Student: What is the target, and where is its site?

Tutor: It is an Asp23/Gls24 family envelope stress response protein from Micrococcales, possibly just one domain. The site spans helices, strands and adjoining loops.

Student: Here is the target: MSETSPAQTTPPLGSAPDAGSAPRDDQVDRVRRDVASALLAEPGVLRLEPTLATMVRAWSTAPAPDELVRVTTTGGTVDVAVHLAVQGEEARLVAHRARAAVRRLVVEHGHVPGSVEVSVLTVEPAQVPEAVG

And the starting minibinder, 67 residues long: DKEKFEKFKEIYEKYKDKFFPFDDEITEEEIEEFLLALYFKMNGNPEKFEESIIKRPGAFVRIKDSN

This is the structural model for those sequences.
């Protein structure tokens, strides 16, 4: 006759779920996707590249762009780290533009930005028109 | 390998006036993280790293949101 119902002593789960809470996993995923899309649209950004943590993973296929954006949460702040390949513009200018865009996106999603790190590890010259062999 | 990574640090110190025109303050820990990322990208090859710096001065940039 005894039912195993430990739920009677659960904490008040729904009383104040949003106040001061760290972002949920689905919110983090949205930030990651939107950062990837925004950065790929920025002038001078050729592609995203793996961060250090991503570099140590085994790859069987190329990662999707959002998998290249590192988003972590610490005590209700959102930290973002990205590595960029830049083409046709100065790496420093593109990096500053990218940092500002990322920071704005985090705020627009309703989160508190922590650190935003942008690194450029690859620079390619401006693309020339198709050269005939 | 720590010995190969030390060569990356030596190359950084040799070229840092040409290599890192950073606008922000950057800590030694952040510089080491950046160099470690370059180490993996170049398969630990210090000659490739040095050649890249000479060929494209100012191509390697790291900025971080801090004051």

Tutor: That binder has no reliable docking position. All structures and binding effects here come from computation, not measurement. Each round makes swaps in the parent sequence, the best binder so far.

Student: Would F40D, R56H and I63E together tighten or loosen the predicted grip?

Tutor: Loosen it. Neither version docks convincingly, so contacts can't say why.

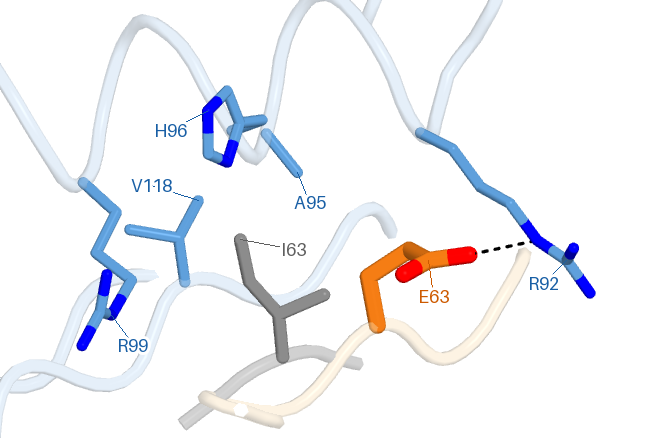
I63E near target R92, H96 and R99, with the old side chain gray, the new orange and target residues blue. In every panel, a dashed line is a polar contact in that particular model; a bond that most other predictions lack is treated as absent in the text.

Student: Is binding lost with L36M?

Tutor: No, it's predicted to be about the same. Methionine in the binder's second helix touches target L52, but the parent sequence stays.

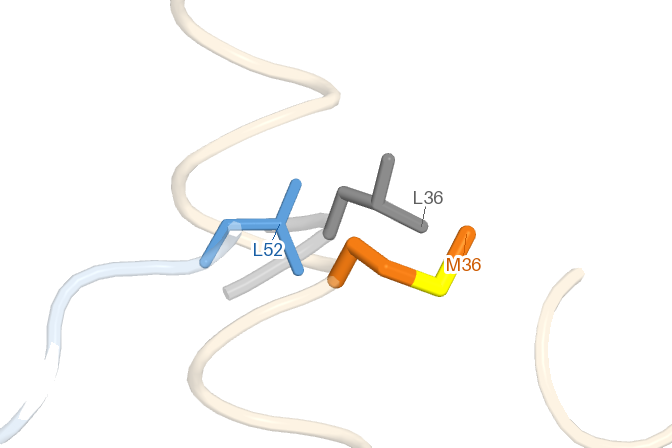
L36M beside target L52.

Student: Suppose P21I and D65N were present. Would the binder be poorer?

Tutor: No, far better in the model, and this becomes the parent sequence. It now docks: I21, in the first strand, rests against target R92, while N65, in the second, forms a backbone hydrogen bond with target R99. Isoleucine generally suits strands better than proline, but neither swap can claim sole credit.

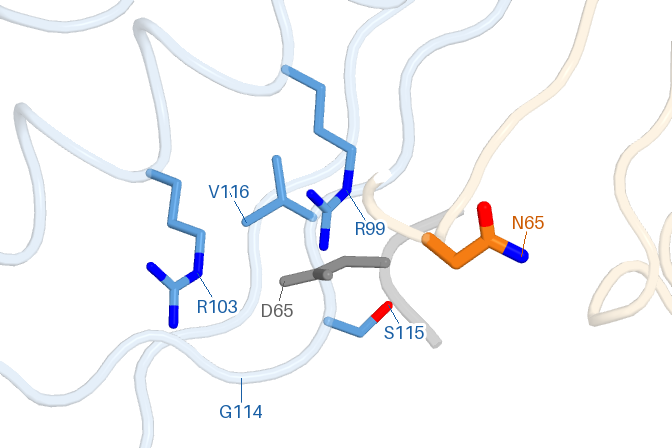
D65N near target R99, R103 and V116.

Student: How would you classify L36M with K41R and R56Q?

Tutor: As affinity-reducing, by prediction. M36 keeps target L52, and R41 keeps lysine's salt bridge to target E49. However, Q56 lets go of target P125, and binder A37 and F40 lose hydrophobic contacts. The blame can't be apportioned.

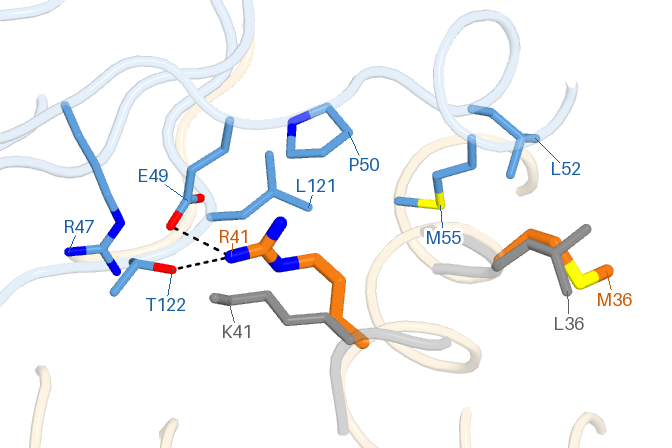
K41R and L36M near target E49, L52, M55 and L121.

Student: Does A37Y do anything to binding?

Tutor: Yes, it greatly weakens predicted binding. Alanine sits against target M55, whereas tyrosine leaves no dependable docking position. The ring is probably too large for this face of the helix.

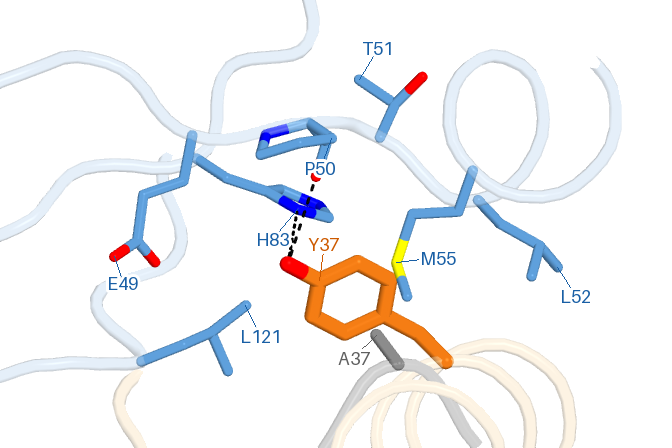
A37Y near target L52, M55 and L121.

Student: Is the version with F40M and R56Q better than the parent sequence?

Tutor: No, it's predicted to be poorer. F40 covers target L52, M55 and V56, but methionine misses L52. In the binder's loop, Q56 keeps a hydrogen bond to target V123 but loses arginine's packing on V123 and P125. Either loss could matter.

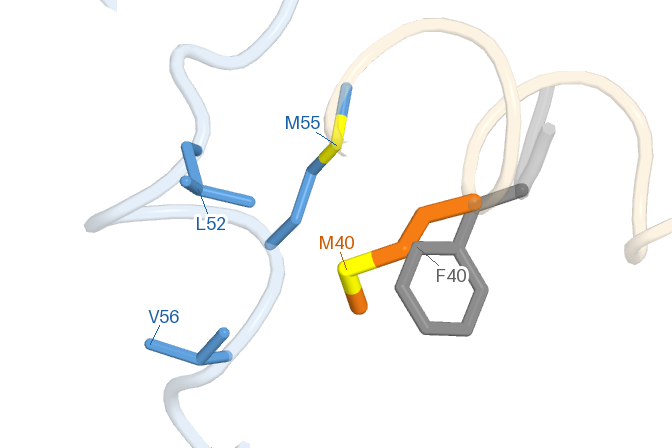
F40M beside target L52, M55 and V56.

Student: Would I63F tighten or loosen the grip?

Tutor: Loosen it greatly, the model says. I63 pairs its backbone with target V118 and nestles against target A95, H96 and R99. Phenylalanine keeps the pairing but trades R99 for R92, and the salt bridge from binder K64 to target E117 disappears. The ring may fit this space badly.

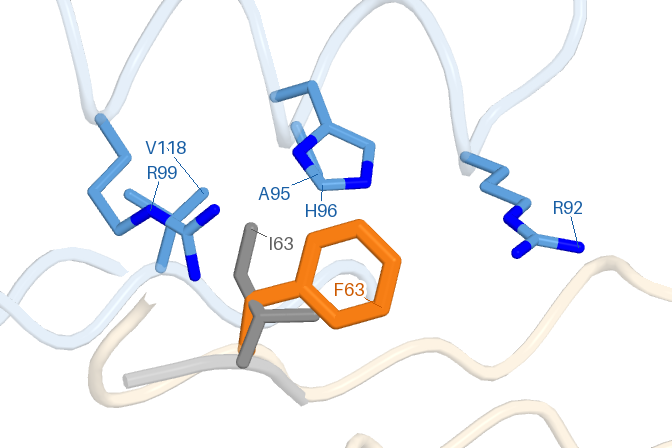
I63F among target R92, A95, H96 and R99.

Student: Is binding lost with I63M?

Tutor: Yes, predicted binding declines, though less. Methionine makes the same trade and costs the same salt bridge. Being hydrophobic seems insufficient here; isoleucine's compact, branched shape probably matters.

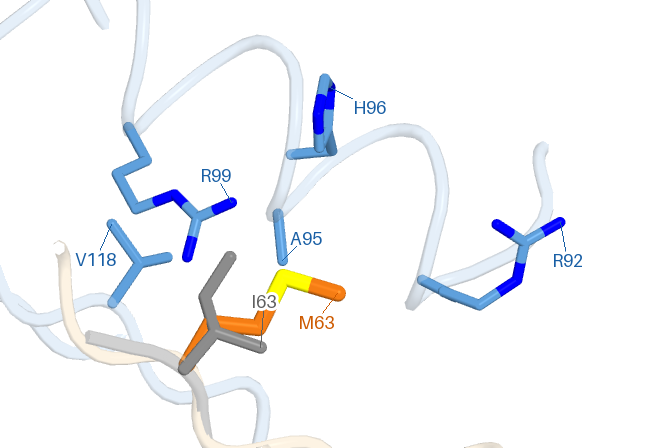
I63M among target R92, A95, H96 and R99.

Student: Suppose K64R were present. Would the binder be poorer?

Tutor: Yes, it's expected to be. Arginine preserves lysine's contacts, including the bridge to target E117, but binder R62 and I63 lose packing on target S119 and R99, respectively. The larger tip may disturb its strand neighbors.

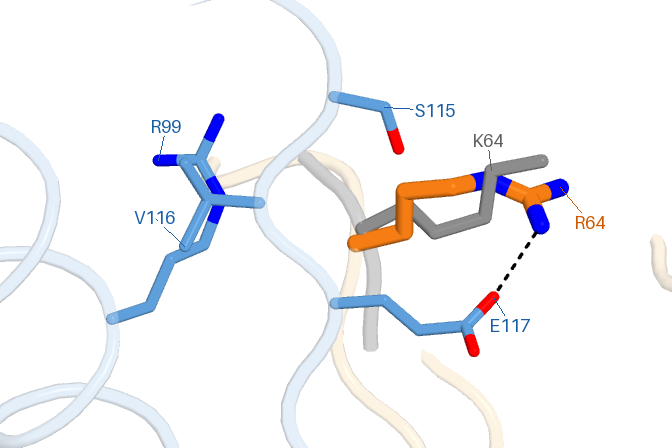
K64R near target R99 and E117.

Student: How would you classify E30D with A37S and F40Y?

Tutor: As affinity-enhancing in the model, so it becomes the parent sequence. These helix positions keep their partners: D30 remains near like-charged target E117, S37 touches target M55, and Y40 covers target L52, M55 and V56. The contacts don't explain the gain or single out a swap.

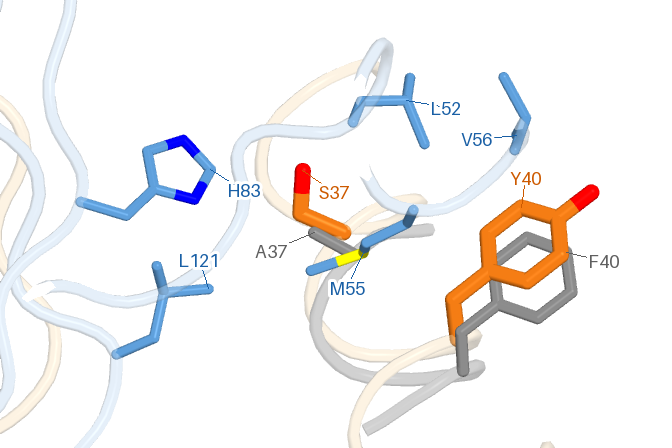
F40Y and A37S near target L52, M55 and V56.

Student: Do V61L and R62F together affect binding?

Tutor: Yes, they sharply weaken it in the prediction. L61 retains valine's contacts with target A91, R92 and V120. F62 cannot reproduce arginine's salt bridge to target E117 or its hydrogen bonds to target H83 and S119. That is the likelier cause, though it isn't isolated.

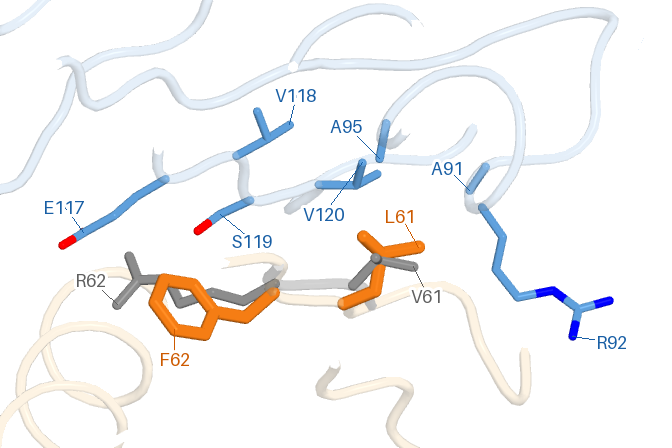
V61L and R62F near target R92, E117, S119 and V120.

Student: Is the N65D version better than the parent sequence?

Tutor: No, its predicted binding is far poorer. Asparagine only grazes target R99, while aspartate forms salt bridges to target R99 and R103. Meanwhile, binder I21 leaves target R92, and binder R62 loses its bond to target S119. Attractive local pairs may come at the expense of the wider fit.

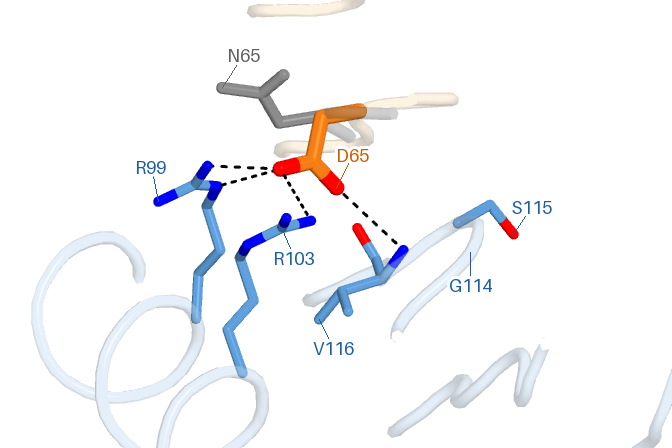
N65D near target R99, R103 and V116.

Student: Would D1S tighten or loosen the grip?

Tutor: Tighten it, by prediction, and it joins the parent sequence. Neither residue at this end of the binder makes lasting target contact, so the interface offers no explanation.

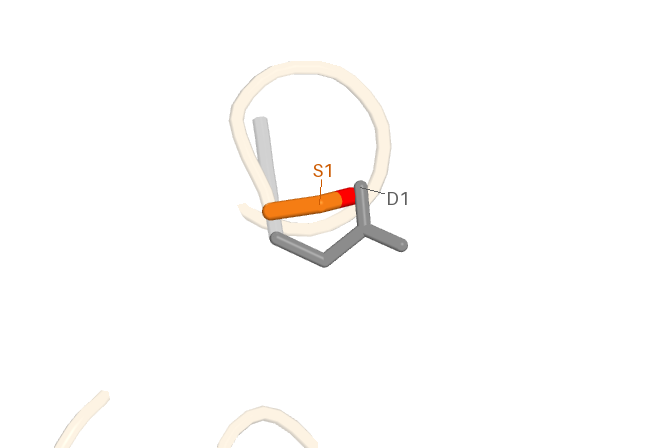
D1S, with no target residue close enough to draw.

Student: Is binding lost with L36R?

Tutor: Yes, modelled binding falls steeply. Arginine still touches target L52, but binder R62 loses its hydrogen bond to target H83. A charged group probably suits this greasy spot poorly.

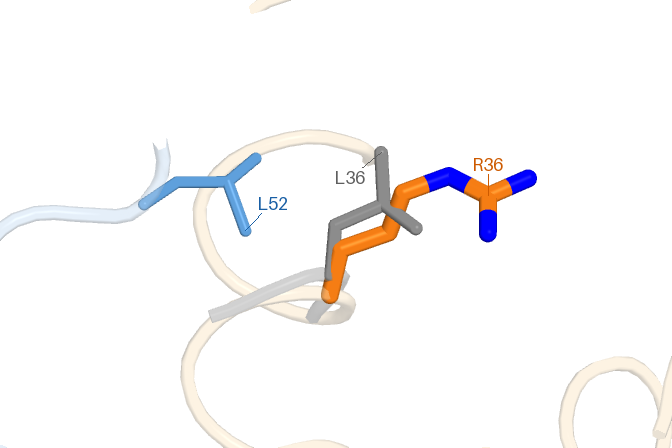
L36R beside target L52.

Student: Suppose D30R, I63D and N67R were present. Would the binder be poorer?

Tutor: Yes, far poorer in the model. R30 and D63 gain salt bridges to target E117 and R103, respectively, but the binder shifts. Position 63 abandons target A95 and H96 and pairs with target V116 instead of V118, while R67 loses asparagine's light touch on target R99. The altered strand pairing may outweigh the new bridges.

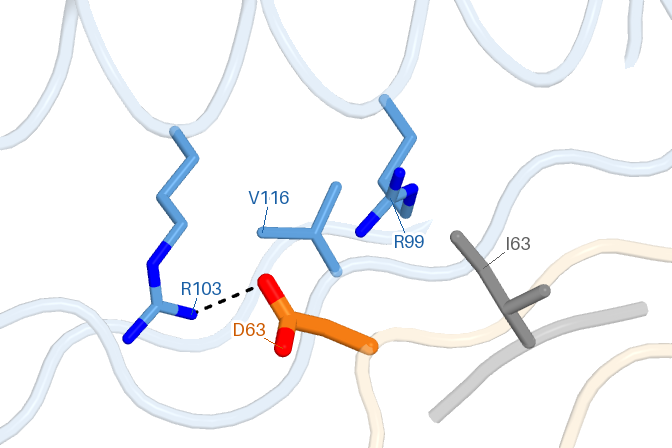
I63D near target R99, R103 and V116, with the old binder laid onto the new pose.

Student: How would you classify R56N?

Tutor: As neutral for predicted affinity, so the parent sequence stays. Asparagine only brushes target V123, where arginine packs, while binder F34 picks up target V120. Arginine seems dispensable here.

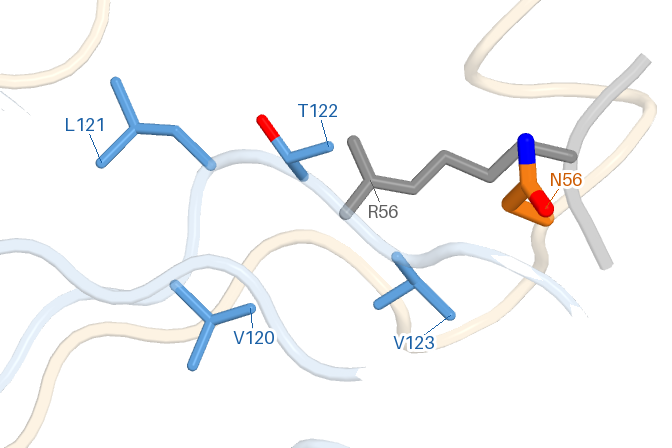
R56N near target T122 and V123.

Student: Does D23E do anything to binding?

Tutor: Yes, it strengthens predicted binding and enters the parent sequence. Aspartate in the first strand makes no stable contact. Glutamate, one carbon longer, forms a salt bridge with target R92 and a hydrogen bond with target H96, and binder D24 gains a bridge to target R99. With the charge unchanged, reach is the likely reason.

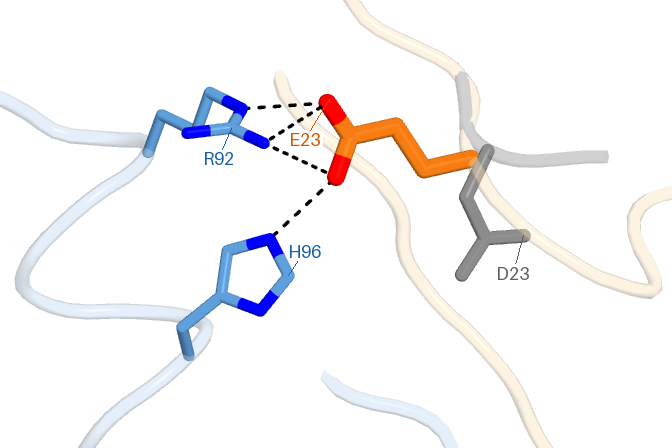
D23E near target R92 and H96.

Student: Is the version with L38T and R62Y better than the parent sequence?

Tutor: No, it's predicted to be far poorer. The shorter T38 loses leucine's contact with target L121. Y62 hydrogen-bonds to target E117 but gives up arginine's salt bridge and its bonds to target H83 and S119. Both losses plausibly contribute.

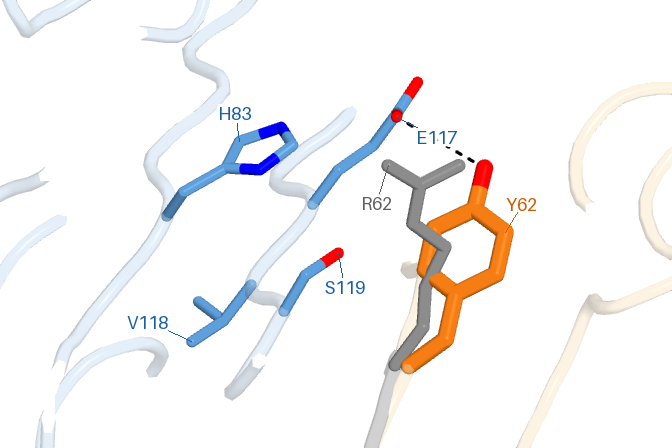
R62Y near target H83, E117 and S119.

Student: Which design is best overall?

Tutor: The one carrying D1S, P21I, D23E, E30D, A37S, F40Y and D65N. It docks confidently and is predicted to bind far better than the start: SKEKFEKFKEIYEKYKDKFFIFEDEITEEDIEEFLLSLYYKMNGNPEKFEESIIKRPGAFVRIKNSN

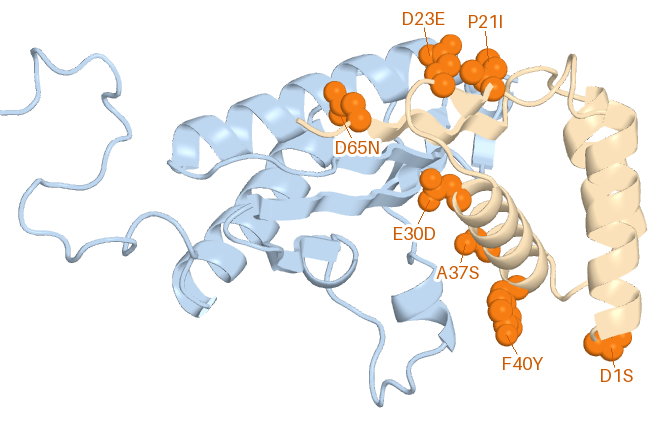
The final complex, with the target pale blue, the binder pale orange and side chains differing from the start as orange spheres.

Student: What does this target want from a binder?

Tutor: The predictions favor a strand whose V61, I63 and N65 pair with the backbone of target V120, V118 and V116. They prefer branched isoleucine at 63, neutral asparagine at 65 and lysine at 64, and apparently arginine at 62 for target H83, E117 and S119.

On the binder's helix, they favor hydrophobic L36, a small residue at 37 and an aromatic at 40 against target L52, M55 and V56. Binder F34 and L38 cover target L121, and binder K41 meets target E49. From the other strand, I21 leans on target R92, where an acid long enough to reach from position 23 helps.

They disfavor bulk at 37, arginine at 36, designs with aromatics at 62 or 63, and salt bridges gained at the cost of the surrounding fit.